Engineer: The target is a DUF2218 domain-containing protein from Moraxellaceae, possibly a single domain of it: MSVSTLQLSTEDAARIIKRLANHWRHKMTVSEQPQGTVFEFSPTATATLASDENTLKATLVIADEDADSAHEQQLKLQQVILSHINRMAGVDFDAQWQN

The starting binder is a nanobody: QWQLVESGGGLVQAGGSLRLSCTASGFTIGYLLMAWYRQTAGNEREWVAFIITETPIHYAKSVKGRFTISRDNAKNTVYLQMNSLKPEDTAVYYCATLDLRRSPTPDLHWGQGTPVTVSS

Here is the predicted structure of the unmutated complex.
Amino acid sequence: MSVSTLQLSTEDAARIIKRLANHWRHKMTVSEQPQGTVFEFSPTATATLASDENTLKATLVIADEDADSAHEQQLKLQQVILSHINRMAGVDFDAQWQN
Amino acid sequence: QWQLVESGGGLVQAGGSLRLSCTASGFTIGYLLMAWYRQTAGNEREWVAFIITETPIHYAKSVKGRFTISRDNAKNTVYLQMNSLKPEDTAVYYCATLDLRRSPTPDLHWGQGTPVTVSS
């Protein structure tokens, strides 16, 4: 199991997450839950996006026992998630994933 | 203070079953990521099963089809049903959790563990 997190400062977190959910709900399972919005990118890859007053938090979980495959999925999806957050926000956040 | 307490471990013969429980105190498990890990002597802890919310659920290959993770949020408890046990399943089993909303770092919070011995 690989877990990585992203945190960025924004007052628009809820709106950004809603736009991502609308964008991705036709491509994957997206569910809104009390802890956040859950995006099932694949059988092995799940992201949970949550809002606070001033932050957007993303947690990426990769359930793959093969270390090389898990690493490839992690790097690819970290880039995909941040690039889509930036597009939905209309700004480029200066944020780094923590592994 | 956050605590996870595992129970239900013990000695069982190969082919038998055990049900492990993990009850949280000081916090609600709610929609936290809940996981079971195990550790054999001289080795690092390895994940066995985890549940992110109600879904998705994931299992290690060595236990898939034999073990089932479940949660009961009303009882603040997560379970591991272990069937068709093998001597290789002998380990200390740990419950673990991650708050997906609060942590800027991916650190798991651990229970104390419950030992399981599977004899032939």
């Amino acid at each position: 199991m690989s877990v990585s997190t992203l945190q960025l400062s924004t007052e628009d977190a809820a709106r950004i997450i809603k736009r991502l959910a609308n964008h991705w709900r036709h491509k994957m399972t997206v569910s809104e839950q009390p802890q956040g919005t859950v995006f099932e990118f694949s059988p092995t890859a799940t992201a949970t996006l949550a809002s606070d007053e001033n932050t957007l938090k993303a947690t990426l979980v990769i359930a793959d026992e093969d270390a090389d495959s898990a690493h490839e999925q992690q790097l690819k999806l970290q880039q995909v998630i941040l690039s889509h957050i930036n597009r939905m926000a209309g700004v480029d956040f200066d944020a780094q994933w923590q592994n | 203070q956050w605590q996870l307490v595992e129970s239900g471990g013990g000695l069982v013969q190969a082919g038998g079953s055990l049900r492990l429980s993990c009850t949280a105190s000081g916090f609600t498990i709610g929609y936290l990521l809940m996981a079971w890990y195990r550790q054999t002597a001289g080795n690092e802890r390895e994940w066995v099963a985890f549940i992110i919310t109600e879904t998705p659920i994931h299992y290690a290959k060595s236990v898939k089809g034999r073990f089932t993770i479940s949660r009961d949020n009303a009882k603040n408890t997560v379970y591991l049903q272990m069937n068709s046990l093998k001597p290789e399943d002998t380990a200390v089993y740990y419950c673990a959790t991650l708050d997906l909303r609060r942590s800027p770092t991916p650190d798991l919070h651990w229970g104390q563990g419950t030992p399981v011995t599977v004899s032939s």

Where do they meet?

Analyst: Mostly on the target's strands and adjoining loops. Numbering runs sequentially along each chain, with no antibody scheme. The binder's framework residues Y37 and W47 join F50 of CDR2 around target M1. CDR1 lies against target P34 and Q35, CDR2 reaches E40, T46, V61 and A63, and CDR3 contacts V3, T5, T48, K57, T59 and N99. All structures and outcomes here are computed predictions, with no experimental test behind them.

Engineer: What does P to Y at position 106 do? This CDR3 proline rests against target V3 and N99.

Analyst: The design scores far below the start, and its position on the target becomes uncertain. Proline is compact and restricts the backbone, so tyrosine may both crowd the site and loosen the loop.

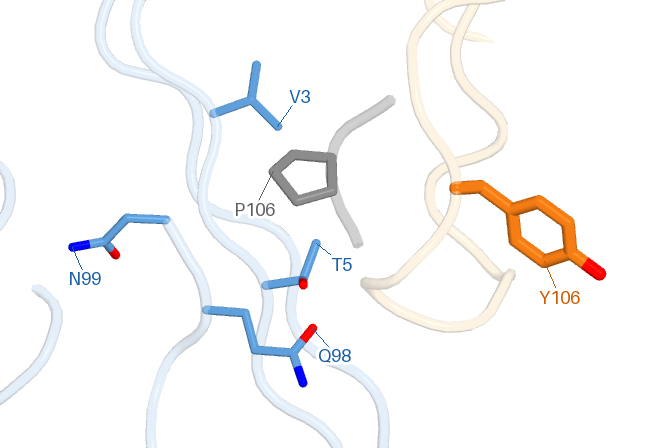
P to Y at position 106, with the variant laid onto the earlier pose, showing the old side chain in gray, the new in orange, and target V3, T5, Q98 and N99 in blue. In every panel, a dashed line is a polar contact in that particular model; the text follows the consensus of the predictions, so the two can differ.

Engineer: And P to G at position 106, leaving no side chain against target V3 and N99?

Analyst: Predicted affinity is lower than the start's, with no reliable binding arrangement. Glycine cannot crowd anything, which suggests that proline's own packing or stiffness matters.

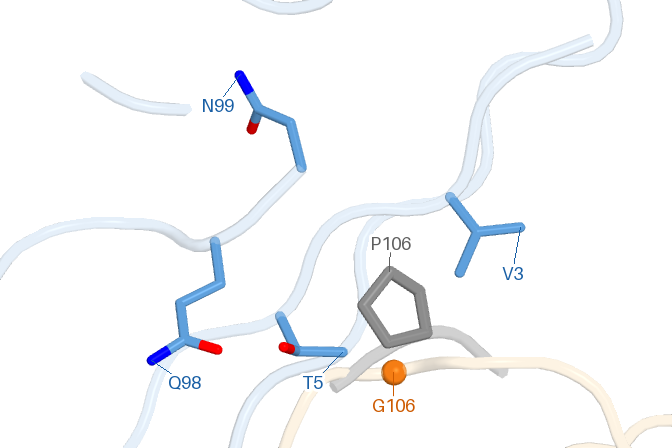
P to G at position 106, beside target V3, T5, Q98 and N99.

Engineer: Next door, binder T105 only grazes target T5. How does T to N at position 105 fare?

Analyst: It is predicted to be harmful, and the binder cannot be placed with confidence. So faint a contact explains little, though threonine may help shape CDR3.

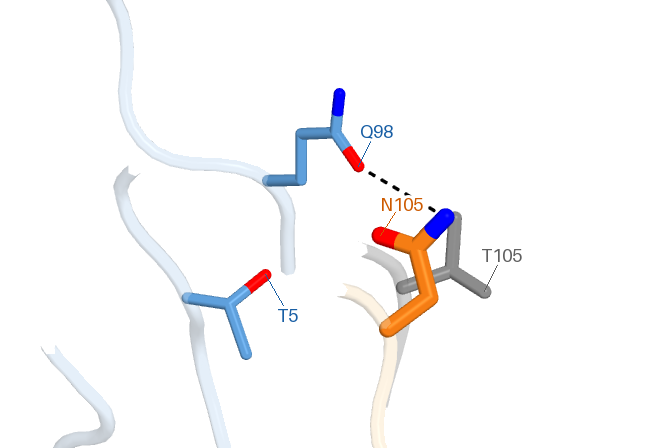
T to N at position 105, with target T5 and Q98.

Engineer: Binder L98, also in CDR3, leans on target V3. What about L to A at position 98?

Analyst: That design scores far below the start and has no dependable pose. Alanine removes most of a hydrophobic side chain that may cover target V3 or support the loop itself.

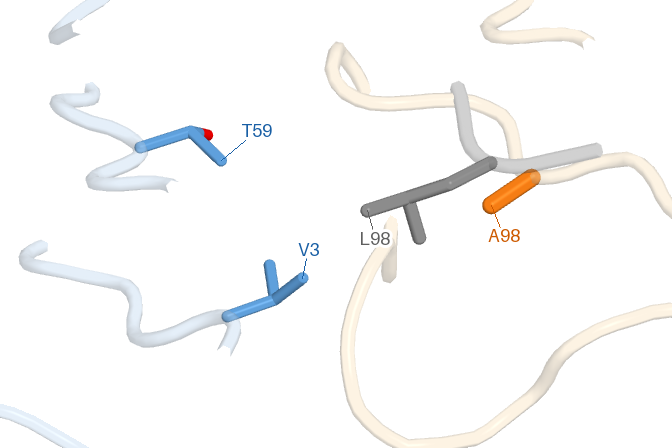
L to A at position 98, near target V3 and T59.

Engineer: Suppose the mutation is T to Y at position 105, where threonine brushes target T5.

Analyst: It is predicted to be damaging, and the new contacts are uncertain. A large aromatic ring may be hard to accommodate in this part of the loop.

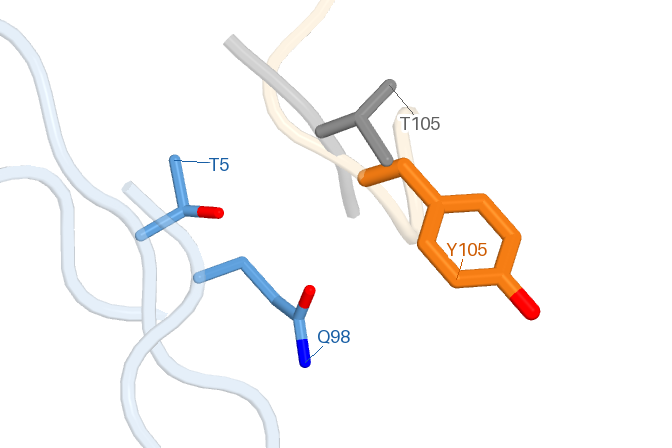
T to Y at position 105, alongside target T5 and Q98.

Engineer: How about T to Q at position 105, at that same light contact with target T5?

Analyst: This is predicted to be tolerated, scoring about level with the start, which remains the current lead. Glutamine also just brushes target T5. Binder L100 loses its packing against target T59, and binder R101 its backbone hydrogen bond to target K57. Threonine is evidently replaceable, but the contacts don't explain why glutamine serves and asparagine doesn't.

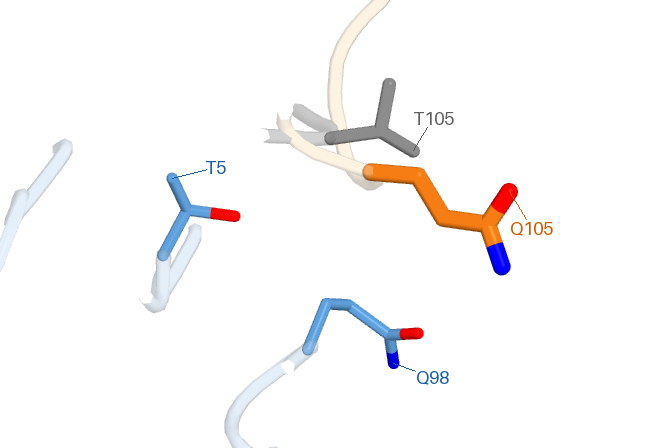
T to Q at position 105, with target T5 and Q98.

Engineer: Binder S103 in CDR3 has no persistent contact with the target. What happens with S to R at position 103?

Analyst: Predicted affinity is much lower, and no trustworthy pose emerges. A long, positively charged side chain might disturb the loop or its approach to the target, although no contact confirms that.

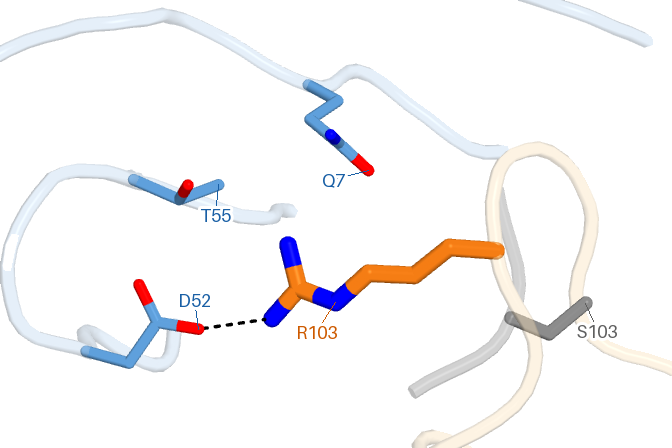
S to R at position 103, shown with target Q7, D52 and T55.

Engineer: Binder L108, further along CDR3, also lacks a steady target partner. What does L to E at position 108 give?

Analyst: It is predicted to be very harmful, leaving the binder's placement unclear. Charged glutamate may be costly in surroundings that suit a hydrophobic leucine.

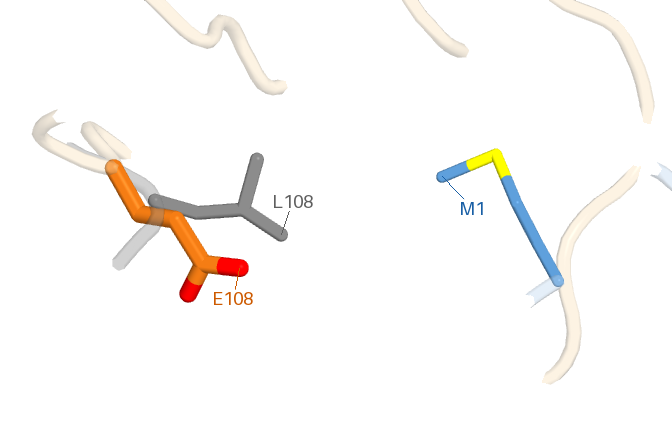
L to E at position 108, near target M1.

Engineer: In CDR2, P56 sits against target E40 and T46. How does P to V at position 56 compare?

Analyst: It scores far above the start and becomes the current lead. Valine touches the same target residues, while contacts shift elsewhere. Binder Y31 leaves target P34 for S31, Q33 and V38. Binder W47 stops packing against target E65, as does binder T53 against target Q33. Valine plausibly keeps a compact nonpolar contact while freeing the backbone to settle differently.

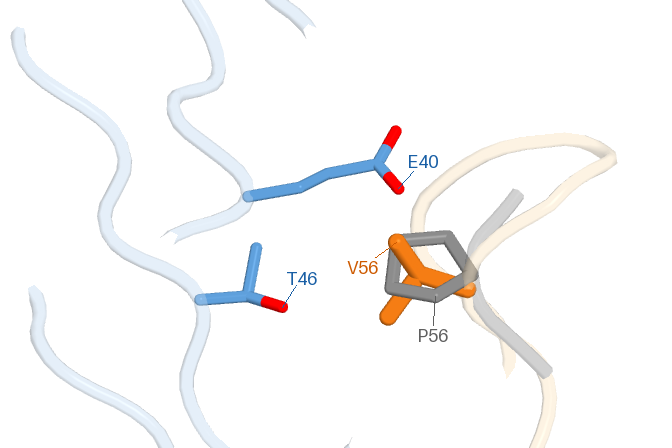
P to V at position 56, beside target E40 and T46.

Engineer: With V56 carried forward, what about G to I at position 30? This CDR1 glycine makes no lasting target contact.

Analyst: The mutation is predicted to be advantageous, making this design the current lead. I30 lies against target P34. Binder Y31 moves from target S31, Q33 and V38 to P34 and Q35, and binder L33 picks up target M1. The likely benefit is a hydrophobic side chain meeting the target's proline ring where glycine offers none.

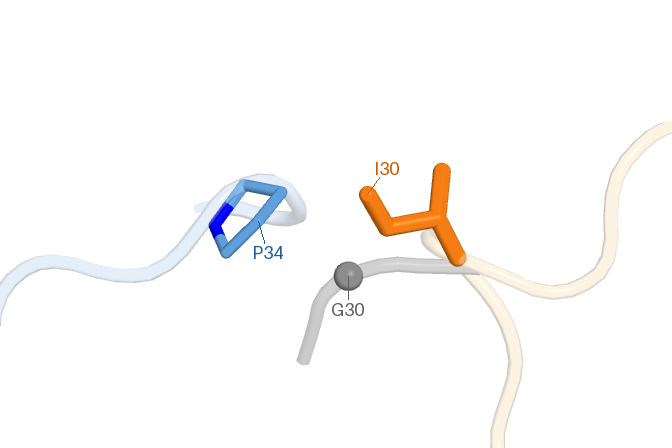
G to I at position 30, next to target P34.

Engineer: In this lead, binder P106 contacts target V3, S4, T5, Q98 and N99. What follows from P to F at position 106?

Analyst: Predicted affinity is far lower. Phenylalanine sits against target T5, Q7 and K57 instead. Binder Y31 loses target Q35, and binder L33 loses target M1 and V61. The ring seems unable to take proline's place, which fits the tyrosine and glycine results in suggesting that proline's particular shape matters.

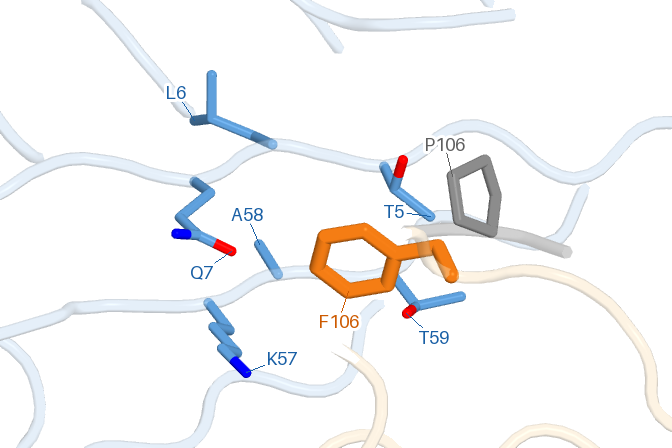
P to F at position 106, with the old binder laid onto the new pose, among target T5, L6, Q7, K57, A58 and T59.

Engineer: Binder L33 in CDR1 touches target M1 and V61. What is the effect of L to V at position 33?

Analyst: It is predicted to be severely damaging. Valine holds no steady target contact, and binder Y31, Y37 and P106 lose their packing against target Q35, M1 and V3, respectively. Valine is still hydrophobic but is probably too short to reach this patch.

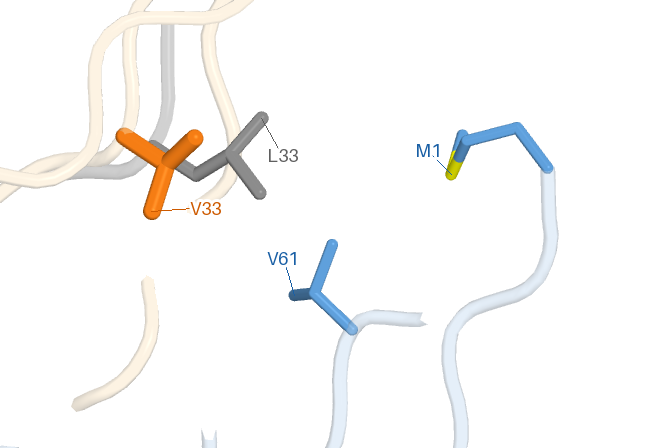
L to V at position 33, with target M1 and V61.

Engineer: What about V to E at position 56, where valine meets target E40 and T46?

Analyst: The design scores far below the current lead. Glutamate keeps both contacts and adds a hydrogen bond to target T46, but brings its negative charge close to target E40. Binder L33 also loses target M1. Repulsion probably outweighs the new bond.

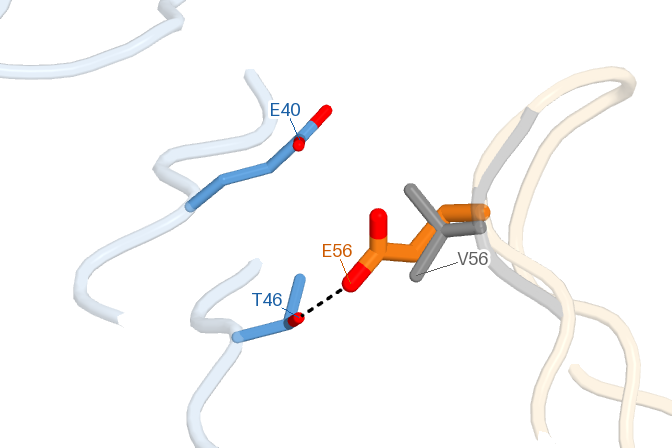
V to E at position 56, beside target E40 and T46.

Engineer: Binder L32 in CDR1 makes no consistent contact with the target. How does L to H at position 32 do?

Analyst: Predicted affinity is higher, so H32 joins I30 and V56 in the current lead. Histidine has no consistent target contact either, and the other contacts are unchanged, so the interface doesn't explain the gain. An effect on CDR1's shape is possible.

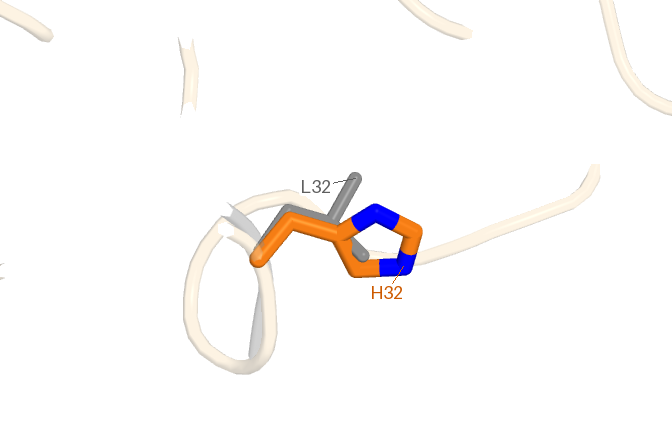
L to H at position 32, with no target residue close enough to draw.

Engineer: Binder S103 now has a backbone hydrogen bond to target K57. What does S to T at position 103 change?

Analyst: It is predicted to be harmless, with no clear gain, so serine stays. Threonine only skims target K57. Binder L98 gains packing against target V3, and binder P104 against target T5 and K57, while binder Y31 loses target Q35 and binder P106 loses target S4. These shifts may cancel, and a small polar residue seems to fit better than arginine.

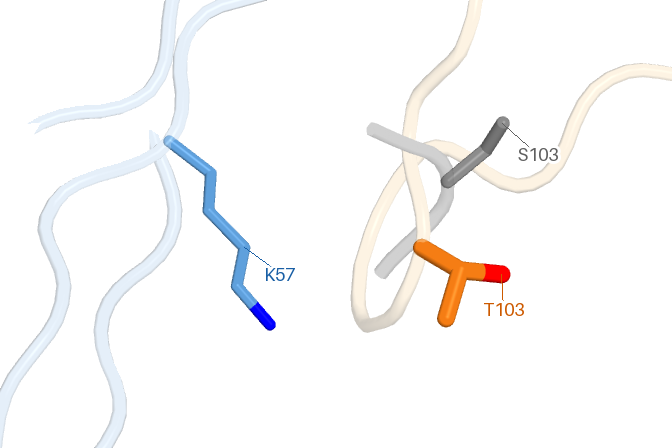
S to T at position 103, next to target K57.

Engineer: Binder R101 in CDR3 lies against target Q35. What about R to Y at position 101?

Analyst: That scores below the current lead. Tyrosine makes only glancing contact with target Q35 and K57. Binder L98 gains target V3, but binder L33 loses target M1. Arginine's flexible chain may follow this polar surface better than a rigid ring.

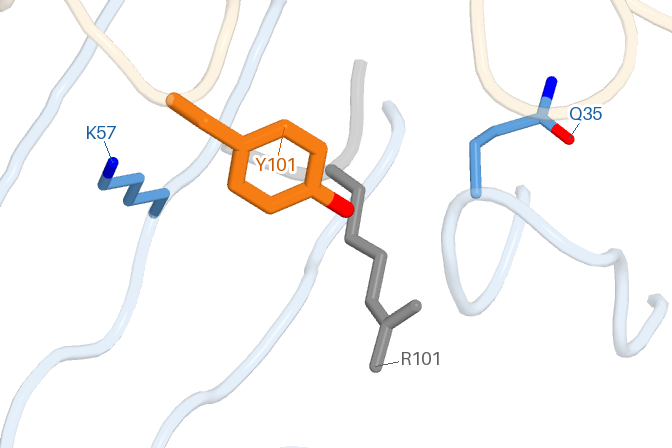
R to Y at position 101, with the old binder laid onto the new pose, near target Q35 and K57.

Engineer: Binder L108 now rests on target M1. How does L to I at position 108 fare?

Analyst: Predicted affinity is about the same, and leucine stays. Isoleucine scarcely reaches target M1, while binder L98 gains target V3 and binder Y31 loses target Q35. Given the glutamate result, hydrophobic character may matter more here than exact shape.

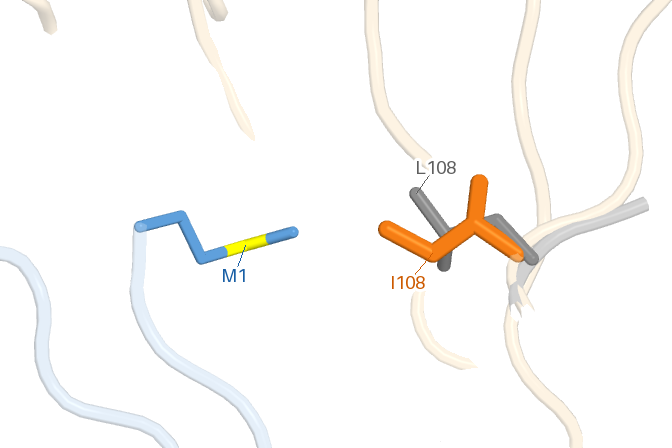
L to I at position 108, beside target M1.

Engineer: And F to N at position 50? This CDR2 ring contacts target M1, V61 and A63.

Analyst: It is predicted to be tolerated, scoring about level with the current lead, which is kept. Asparagine retains only the contact with target M1. Binder H58 gains a hydrogen bond to the backbone of target P43, while binder E46 comes near the like charge of target E65. The new bond may offset some lost packing, but the balance is unclear.

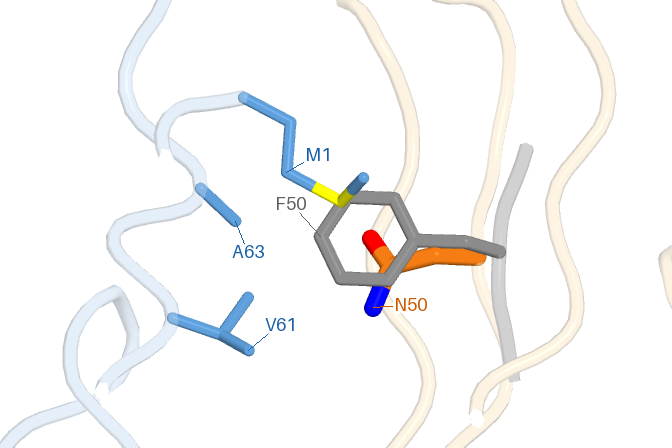
F to N at position 50, with target M1, V61 and A63.

Engineer: Which design is best overall?

Analyst: The one combining P to V at position 56, G to I at position 30 and L to H at position 32. It scores far above the start and has a confidently predicted interface: QWQLVESGGGLVQAGGSLRLSCTASGFTIIYHLMAWYRQTAGNEREWVAFIITETVIHYAKSVKGRFTISRDNAKNTVYLQMNSLKPEDTAVYYCATLDLRRSPTPDLHWGQGTPVTVSS

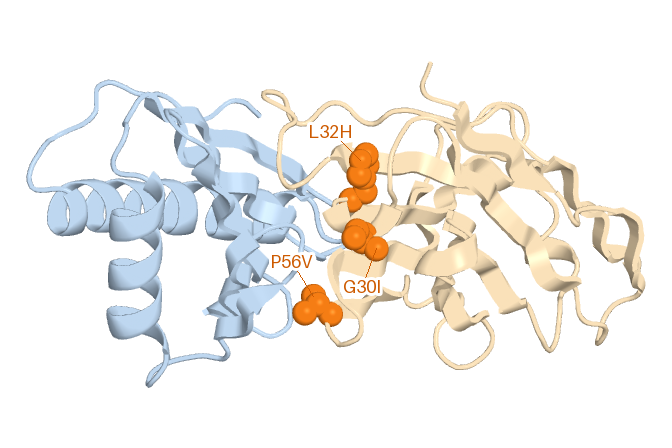
The whole final complex, with the target pale blue, the binder pale orange and the side chains that differ from the start as orange spheres.

Engineer: What does this target want from a binder?

Analyst: The predictions favor nonpolar side chains sized to their sites: binder L33 reaching target M1 and V61, I30 against target P34, V56 against target E40 and T46, and P106 against target V3 to T5, Q98 and N99. Backbone hydrogen bonds also tie CDR3 to target T5 and K57.

In supporting positions on the binder, they favor arginine over tyrosine at 101, serine or threonine at 103, and leucine or isoleucine at 108. H32 and L98 are preferred too, although neither has a steady target contact in the best design. Position 50 accepts asparagine as well as phenylalanine, and 105 accepts glutamine as well as threonine.

They disfavor glutamate at 56 or 108, arginine at 103, shorter side chains at 33 or 98, asparagine or tyrosine at 105, and glycine or an aromatic ring in place of P106.